The target was a GntR family transcriptional regulator from Lactobacillus.

Target sequence: MEFKERTAAVQVQEYLEFLIHFKKVSELPSQREISEKLQVSRNAVKHALDRLKNEGQIQAKERTGIISNRKIDINMLGMDSMTTELKNKTVKIKHLATTIEKMPGRLKDFFNAPEGLVIKIARIRFVKDIPLTYEITYFNQTDFTRLANIDFTNKSLYEVLEKEYQIKPTYGRESICCFLADKKIGSLLQVKKGTPLYQVNSFNYQDDDFPIESTTQYLLGNKFKYHFNANNIYDYQED

Starting binder sequence: IKITLTMSFGGGRLVVELRAPDDPEHRDERLALLRETLRAIMRDPSHAVDIAFAKADANPALTFRVESEPDPDA

Folding the sequences together gives this model.
Amino acid sequence: MEFKERTAAVQVQEYLEFLIHFKKVSELPSQREISEKLQVSRNAVKHALDRLKNEGQIQAKERTGIISNRKIDINMLGMDSMTTELKNKTVKIKHLATTIEKMPGRLKDFFNAPEGLVIKIARIRFVKDIPLTYEITYFNQTDFTRLANIDFTNKSLYEVLEKEYQIKPTYGRESICCFLADKKIGSLLQVKKGTPLYQVNSFNYQDDDFPIESTTQYLLGNKFKYHFNANNIYDYQED
Amino acid sequence: IKITLTMSFGGGRLVVELRAPDDPEHRDERLALLRETLRAIMRDPSHAVDIAFAKADANPALTFRVESEPDPDA
């Protein structure tokens, strides 16, 4: 009896992880349905659900039962990884603002334009009315003047760029760190001040090192994770 | 305190930088934290960003930065 219950709890956890990660369901069966389907005790189901909840893989919802907390897995160097994970979801983009501002100091070298202006475009991405990302994209104003008058609501930034300028990025670099949400960004993403976020700064070029844009993204740490395919570790240094 | 780890992938590399404040009262604890984080990354390099984030979330003294750059030997 005792051995069977521990094995049964593992069996339930494996079944639920299969539903979450392979079937990618957003709602899980009730405890009763799981117990009946797997022919296990409700205590074994409860233990498995408690373990998954403690691991952050699921949460209880008042009216929808148990839902998965599966993170969106982004290939850090692949620009299409988030798009691939979001293709089966209704994504909405809200255009918050476009402003023209003095070139920020951190972008002067990237744009090679220490005295220039930037077009600053702020947007939020939503899935099912839940904000996922807050994005700020910067363009050199003199190179991309027409973008200042475009409404980016529910529009792909790069599709607009290709349509208006026949330009698309060919390579880029990224910098990722942890950012603790301030009051403004927390309000935009519906999280508390101090919530840890990924802060991603990207710098994208066309051929011949022509700088197209730099984007700062804030992503919810409990909704996203990052990976890449490592071959070797070259070196480490301790200072 | 800083530990820098360089890792390769197809035509480029990632530089992972782990930092903590260097004060005498907490130095041993923080150095151990950075080394523990480094060991976790070395065991699962493909998830270095996710590992660093989780460690920084749990340990406010730890910060990190991950940057992509061209591999000079590629």
């Amino acid at each position: 009896m005792e051995f069977k219950e521990r094995t049964a709890a593992v069996q339930v956890q494996e079944y639920l992880e299969f539903l979450i990660h392979f079937k990618k369901v957003s709602e899980l069966p009730s405890q009763r349905e799981i117990s009946e389907k797997l022919q296990v005790s409700r205590n074994a189901v409860k233990h498995a659900l408690d373990r998954l909840k403690n691991e952050g893989q699921i949460q209880a919802k008042e009216r929808t039962g148990i839902i998965s907390n599966r993170k969106i897995d982004i290939n850090m160097l692949g620009m299409d990884s988030m798009t691939t994970e979001l293709k089966n979801k209704t994504v909405k983009i809200k255009h918050l603002a476009t402003t023209i501002e003095k070139m920020p100091g951190r972008l002067k070298d990237f744009f090679n334009a220490p005295e220039g202006l930037v077009i600053k475009i702020a947007r939020i991405r939503f899935v099912k009315d839940i904000p996922l990302t807050y994005e700020i994209t910067y363009f050199n104003q003199t190179d991309f003047t027409r973008l200042a008058n475009i409404d980016f609501t529910n529009k792909s930034l790069y599709e607009v760029l290709e349509k208006e300028y026949q330009i698309k990025p060919t390579y880029g670099r990224e910098s990722i760190c942890c950012f603790l949400a301030d009051k403004k960004i927390g309000s935009l993403l519906q999280v508390k001040k101090g919530t840890p976020l990924y802060q991603v700064n990207s710098f994208n070029y066309q051929d011949d090192d022509f700088p197209i844009e730099s984007t700062t993204q804030y992503l919810l740490g409990n909704k996203f994770k990052y990976h890449f395919n490592a071959n070797n570790i070259y070196d480490y240094q301790e200072d | 305190i800083k530990i820098t780890l360089t890792m390769s992938f197809g035509g480029g590399r990632l530089v992972v930088e782990l930092r903590a404040p260097d004060d005498p009262e907490h130095r041993d604890e923080r150095l151990a934290l950075l080394r523990e984080t480094l060991r976790a990354i070395m065991r699962d390099p493909s998830h270095a960003v996710d590992i660093a984030f989780a460690k920084a979330d749990a340990n406010p003294a730890l910060t990190f930065r991950v940057e992509s750059e061209p591999d000079p030997d590629a």

All the complexes described here were modeled, and the binding outcomes drawn from them are predictions, not measurements.

The first mutant was S8K/D57V. S8, on the binder's first strand, made backbone hydrogen bonds with the target's N231 and N232, bonded through its side chain to the N232 backbone, and lay against Y234. D57, on the second helix, touched target P196. The mutant was predicted to bind better than the start and became the working design.

K8 gave up the side-chain bond but kept the backbone pairing and the Y234 contact, while V57 stayed against P196. Binder D50 also gained a hydrogen bond to the backbone of target Y226. Valine is plausibly a better neighbor for a nonpolar proline ring than a charged aspartate, though either mutation could have supplied the gain.

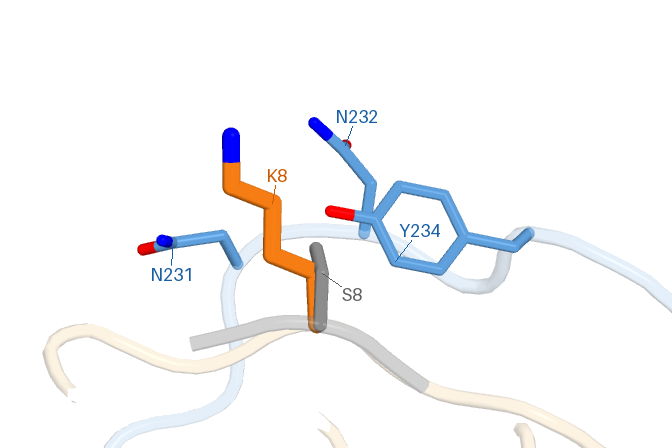
S8K beside target N231, N232 and Y234, with the old side chain in gray, the new one in orange and the target's residues in blue. In every panel, a dashed line is a polar contact in that particular model; the discussion ignores those that don't recur across predictions.

F53Y/F64I changed two of the binder's aromatic residues. F53, on the second helix, nestled among target C178, P196, L197, Y198 and G221, and F64, on the third strand, rested on C177 and C178. This pair ranked lower than the working design and was dropped.

Y53 kept the same neighbors and added a hydrogen bond to the P196 backbone. I64 lost C178, and binder T6 and V49 lost touch with target Y234 and Y198, respectively. The cost may have come from putting a hydroxyl in a largely nonpolar patch, from thinner packing at position 64, or from both.

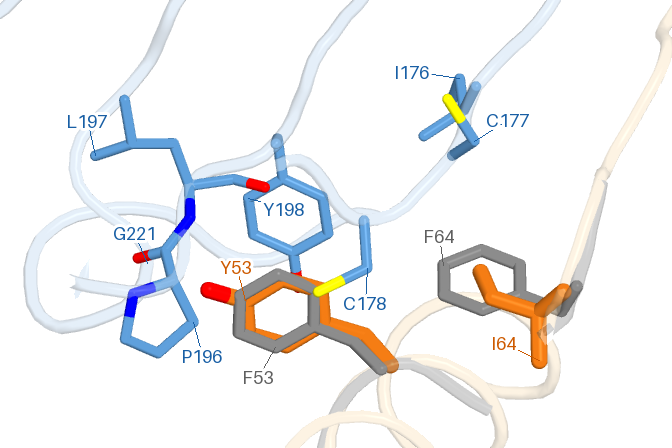
F53Y/F64I with target I176, C177, C178, P196, L197, Y198 and G221.

Next came D50Q, also on the second helix. The aspartate lay against target K225 and hydrogen-bonded to Y198 and the backbone of Y226. Predicted affinity was about the same, so D50 stayed. Glutamine kept the K225 contact without the hydrogen bonds, which suggests that they added little overall. Polar groups must give up water to bond with each other, and the trade can come out nearly even.

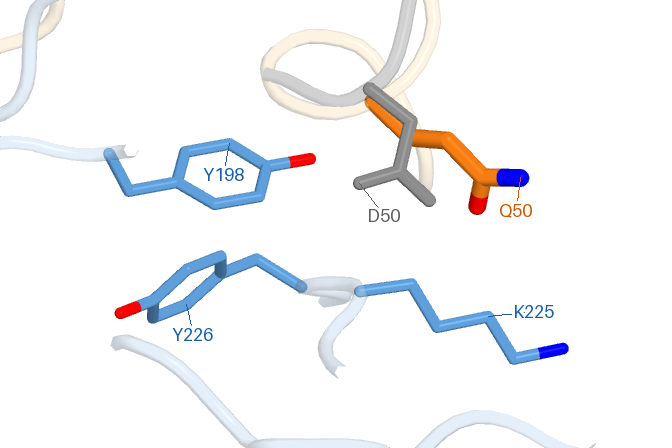
D50Q next to target Y198, K225 and Y226.

F53I put a branched aliphatic side chain in place of the ring that sat among target C178, P196, L197, Y198 and G221. The mutant ranked about level with the working design and was not adopted.

Its modeled pose was different, however. I53 retained only Y198 from the old patch and met target F18 and F22. Binder L33 and E36 reached target R6, the glutamate through a salt bridge, while binder T6, K8 and D50 each lost some contact. The new interactions may have offset the missing ones, so the tie does not show that isoleucine did the same job as phenylalanine.

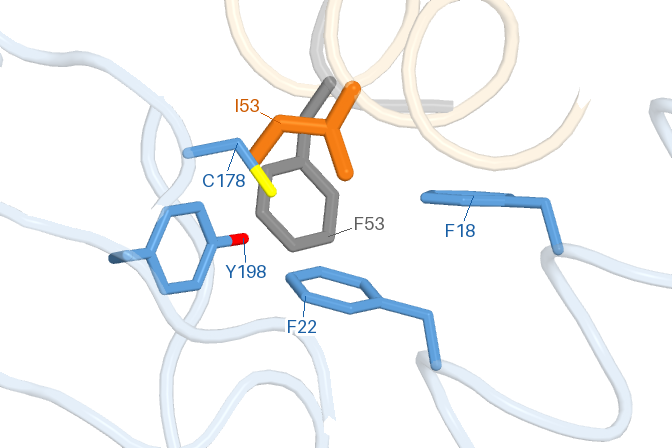
F53I with target F18, F22, C178 and Y198, the old binder superimposed on the new pose.

I1M/F9A/L38A combined two mutations on the first strand with one on the first helix. Binder I1 only grazed target D239, F9 leaned on L77 and F228, and L38 touched Y236. The result was a better predicted binder, and all three mutations joined the working design.

M1 remained at the fringe of the interface, A9 sat against target F228 and A230, and A38 hardly reached Y236. Binder M42 now met Y236, while A48 lost target F228. Removing bulk may have let the binder settle more comfortably along this stretch of the target, but the contacts offer no clear explanation, and no single mutation can take the credit.

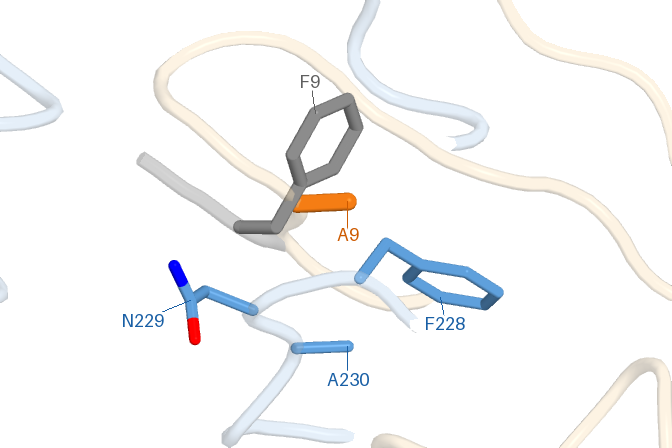
F9A near target F228, N229 and A230, with the old binder overlaid on the new pose.

G12Q added a side chain on the binder's second strand, where glycine had made no consistent contact with the target. Predicted affinity was higher, and the mutation was carried forward.

Q12 lay against target L77 and hydrogen-bonded to the backbone of G172. Glutamine seems suited to this spot because its methylene groups can cover a leucine while its amide reaches a backbone partner. Other contacts shifted too: binder A48 replaced A9 against target F228, binder T6 met target D235, and binder S68 lost its side-chain bond to the target's E174 backbone.

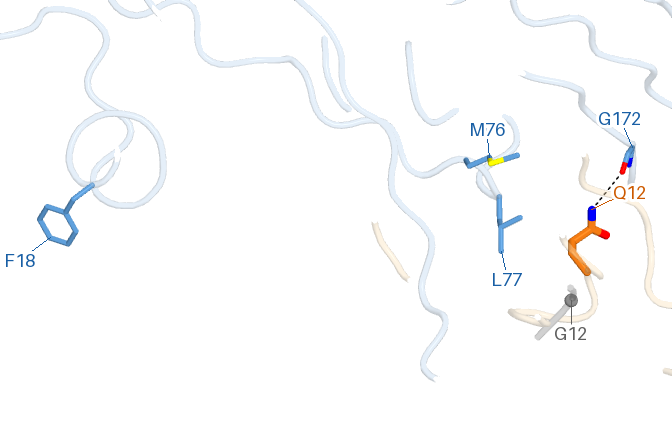
G12Q among target F18, M76, L77 and G172.

K2I/D50N removed two charges from the binder. K2, on the first strand, paired with the backbone of target D239, lay against that residue and formed a salt bridge with it. D50 still contacted target Y198, K225 and Y226. This mutant ranked far lower and was rejected.

The binder could not be placed reliably on the target, so there were no new contacts to interpret. Since D50Q had been tolerated, suspicion falls on the loss of the lysine's salt bridge, which may help hold the end of the strand in place. Asparagine is not glutamine, though, and K2I was not tested alone.

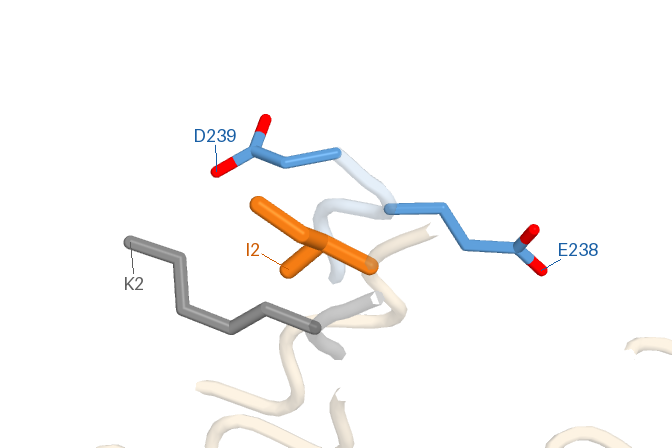
K2I beside target E238 and D239, with the mutant placed on the earlier design's pose.

In L5H/T6R/V49T, the first two mutations fell on the first strand, where L5 touched target Y236 and T6 paired with the backbone of Y234 and D235. V49, on the second helix, sat against target I176, Y198 and Y226. The combination was predicted to bind worse, leaving the working design as it was.

H5 still touched Y236 and made hydrogen bonds to target N232 and the Y234 backbone. Binder R6 bonded to target Q237, but its backbone pairing moved to I233, and binder M7 and M42 both lost their hold on that isoleucine. T49 kept the valine's neighbors. A slipped strand pairing or a hydroxyl in hydrophobic surroundings could each have outweighed the new hydrogen bonds.

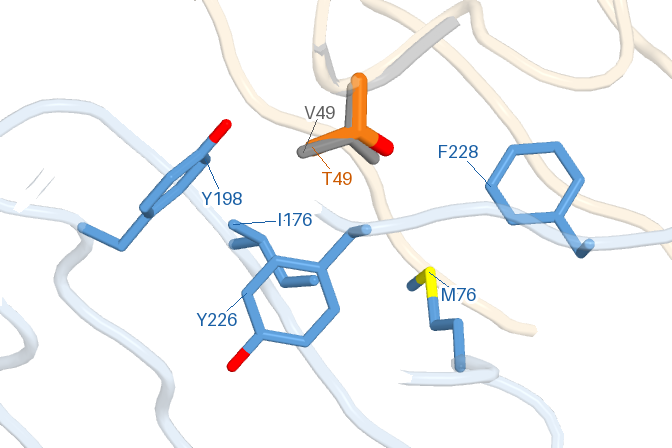
V49T with target M76, I176, Y198, Y226 and F228.

I3V/R65L altered the first and third strands. Binder I3 contacted target Y236 and E238, while R65 hydrogen-bonded to S175 and lay along C177. The ranking was essentially unchanged, and neither mutation was kept. V3 reached the same residues as isoleucine, whereas L65 only brushed target S175, I176 and C177. Unless opposing effects canceled, the arginine's contacts were worth little.

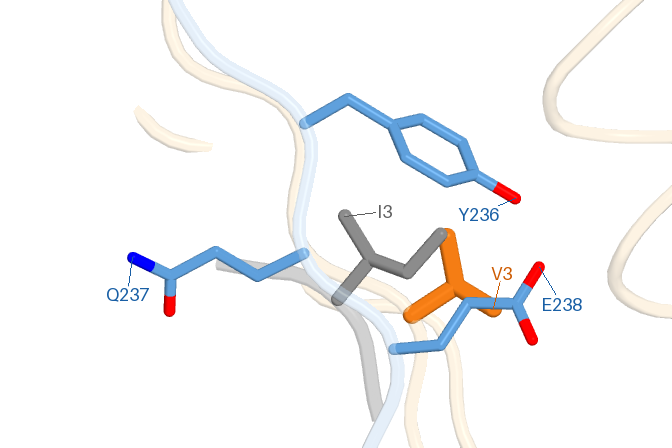
I3V alongside target Y236, Q237 and E238.

F53H placed an imidazole where the binder's phenyl ring met target C178, P196, L197, Y198 and G221. It made a poorer predicted binder and was set aside.

H53 held on to C178 and Y198 and hydrogen-bonded to the L197 backbone, but it covered less of the patch. Both polar rings tried here had now gained a hydrogen bond in mutants that ranked lower, although tyrosine came with a second mutation. Nonpolar isoleucine had tied in a different pose. Together, these results suggest that hydrophobic character mattered more at position 53 than hydrogen bonding.

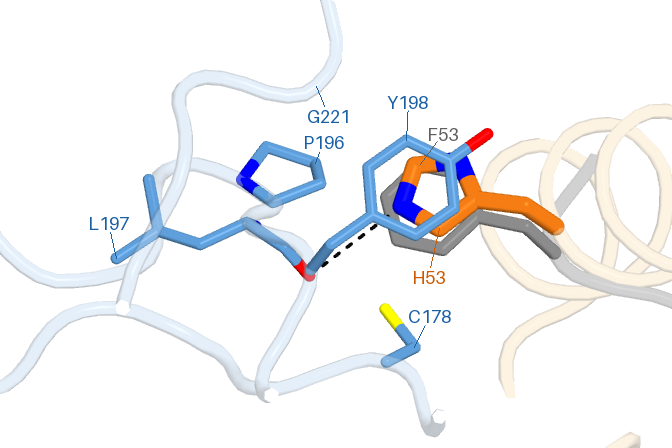
F53H amid target C178, P196, L197, Y198 and G221.

R65I/E67Q replaced two charged residues on the binder's third strand. R65 bonded to target S175 and touched C177, and E67 rested against S175. There was no real change in predicted affinity, so the working design stood. Both I65 and Q67 contacted S175, without the arginine's hydrogen bond. This strand probably relied more on its backbone pairing, through binder V66 and S68, than on these side chains.

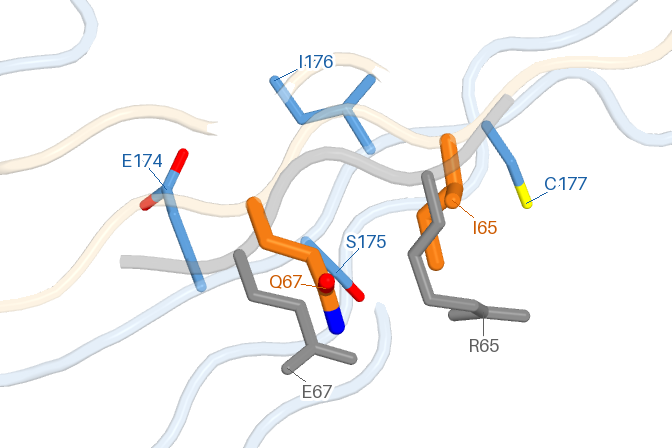
R65I/E67Q opposite target E174, S175, I176 and C177.

T6Y enlarged a first-strand residue that paired with the backbone of target Y234 and D235 and also leaned on D235. The mutant was predicted to bind about as well as the working design, which kept its threonine. Y6 preserved the pairing, spread across Y234, D235 and Q237, and hydrogen-bonded to Q237. The contacts do not explain why this broader footprint brought no benefit.

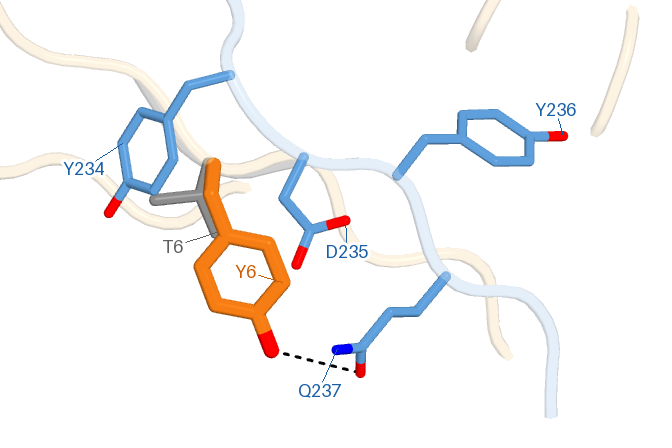
T6Y with target Y234, D235, Y236 and Q237.

D50V swapped in a nonpolar side chain for the aspartate that touched target K225 and bonded to Y198 and the Y226 backbone. It ranked roughly even with the working design and was not taken forward. Like glutamine, valine kept only the K225 contact, and binder A48 also came away from target F228. Ties with such different replacements strengthened the inference that the aspartate's hydrogen bonds were dispensable.

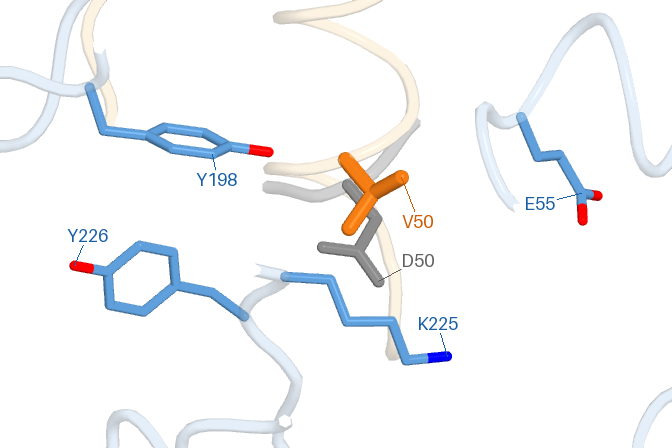
D50V near target E55, Y198, K225 and Y226.

K2H/T6W/A9F put three rings on the first strand. In the working design, K2 formed its salt bridge with target D239, T6 paired with Y234 and D235, and A9 touched A230. Predicted affinity was lower, and the mutations were discarded.

H2 kept the backbone pairing but traded the salt bridge for a hydrogen bond. W6 stretched from target Y234 to Q237, and F9 contacted L77, N229 and A230. Because a large ring had been tolerated in T6Y, the lost charge at position 2 and the restored bulk at position 9 are the likelier causes. Both fit the earlier mutants, though neither was isolated.

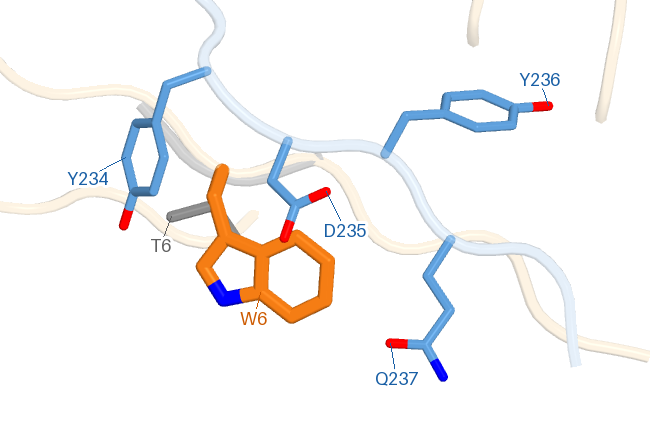
T6W against target Y234, D235, Y236 and Q237.

G10W sat in the loop after the binder's first strand, where glycine made only glancing contact with target L77. Predicted binding stayed about the same, and glycine was retained. W10 rested on L77, binder V49 and F64 picked up target M76 and I176, respectively, and binder E67 bonded to target S175. Binder A48 lost target F228. That loss, or the cost of replacing a flexible glycine in a loop, may have balanced the gains.

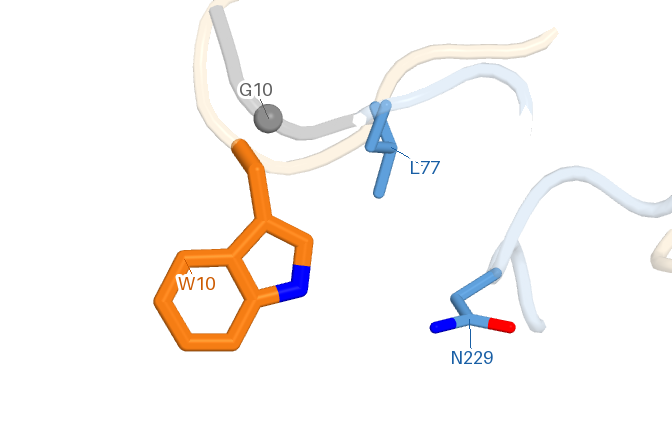
G10W beside target L77 and N229.

The best design overall was the working design reached with G12Q, which carried I1M/S8K/F9A/G12Q/L38A/D57V. It ranked far higher than the start, and its interface was modeled with confidence.

Final binder sequence: MKITLTMKAGGQRLVVELRAPDDPEHRDERLALLRETARAIMRDPSHAVDIAFAKAVANPALTFRVESEPDPDA

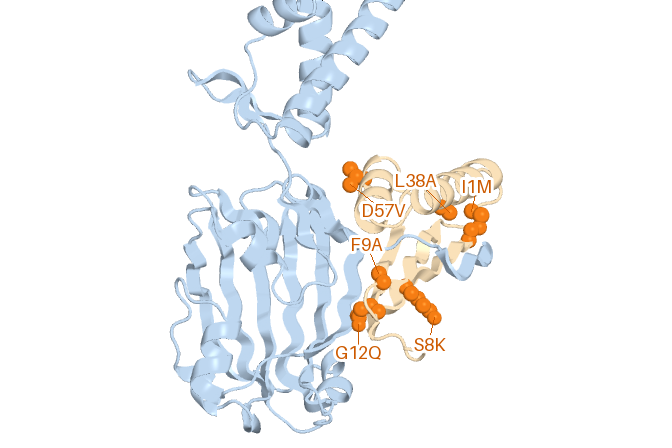
The whole final complex, with the target in pale blue, the binder in pale orange and the side chains that differ from the start as orange spheres.

For this target, the predictions favored a binder that paired backbone to backbone along two stretches. Binder K2, T4 and T6 followed the target strand from Y234 to D239, while binder V66 and S68 paired with target I176 and E174. In a binder loop, S46 added bonds to the backbone of target F228 and A230. Positive side chains at binder positions 2 and 35 met the acidic D239 and E238, and both mutants lacking K2 ranked lower, albeit with other mutations present.

Around that framework, the favored side chains were mostly nonpolar: binder L5, M7, L14 and M42 against the target's M76, F228, I233 and Y236, and binder V49, F53, V57 and F64 across the surface around I176, C178, P196 and Y198. Glutamine at position 12, reaching target L77 and the G172 backbone, was the one gain traceable to a single mutation. Lysine at 8, valine at 57 and alanine at 9 and 38 were favored only as parts of combinations.

Binder positions 3, 6, 10, 50, 65 and 67 accepted some substitutions with little predicted effect. The predictions argued against a polar ring at 53 and, less directly, against polar residues at 5 and 49, a smaller side chain at 64, bulk at 9, or changes that shifted the first strand's pairing.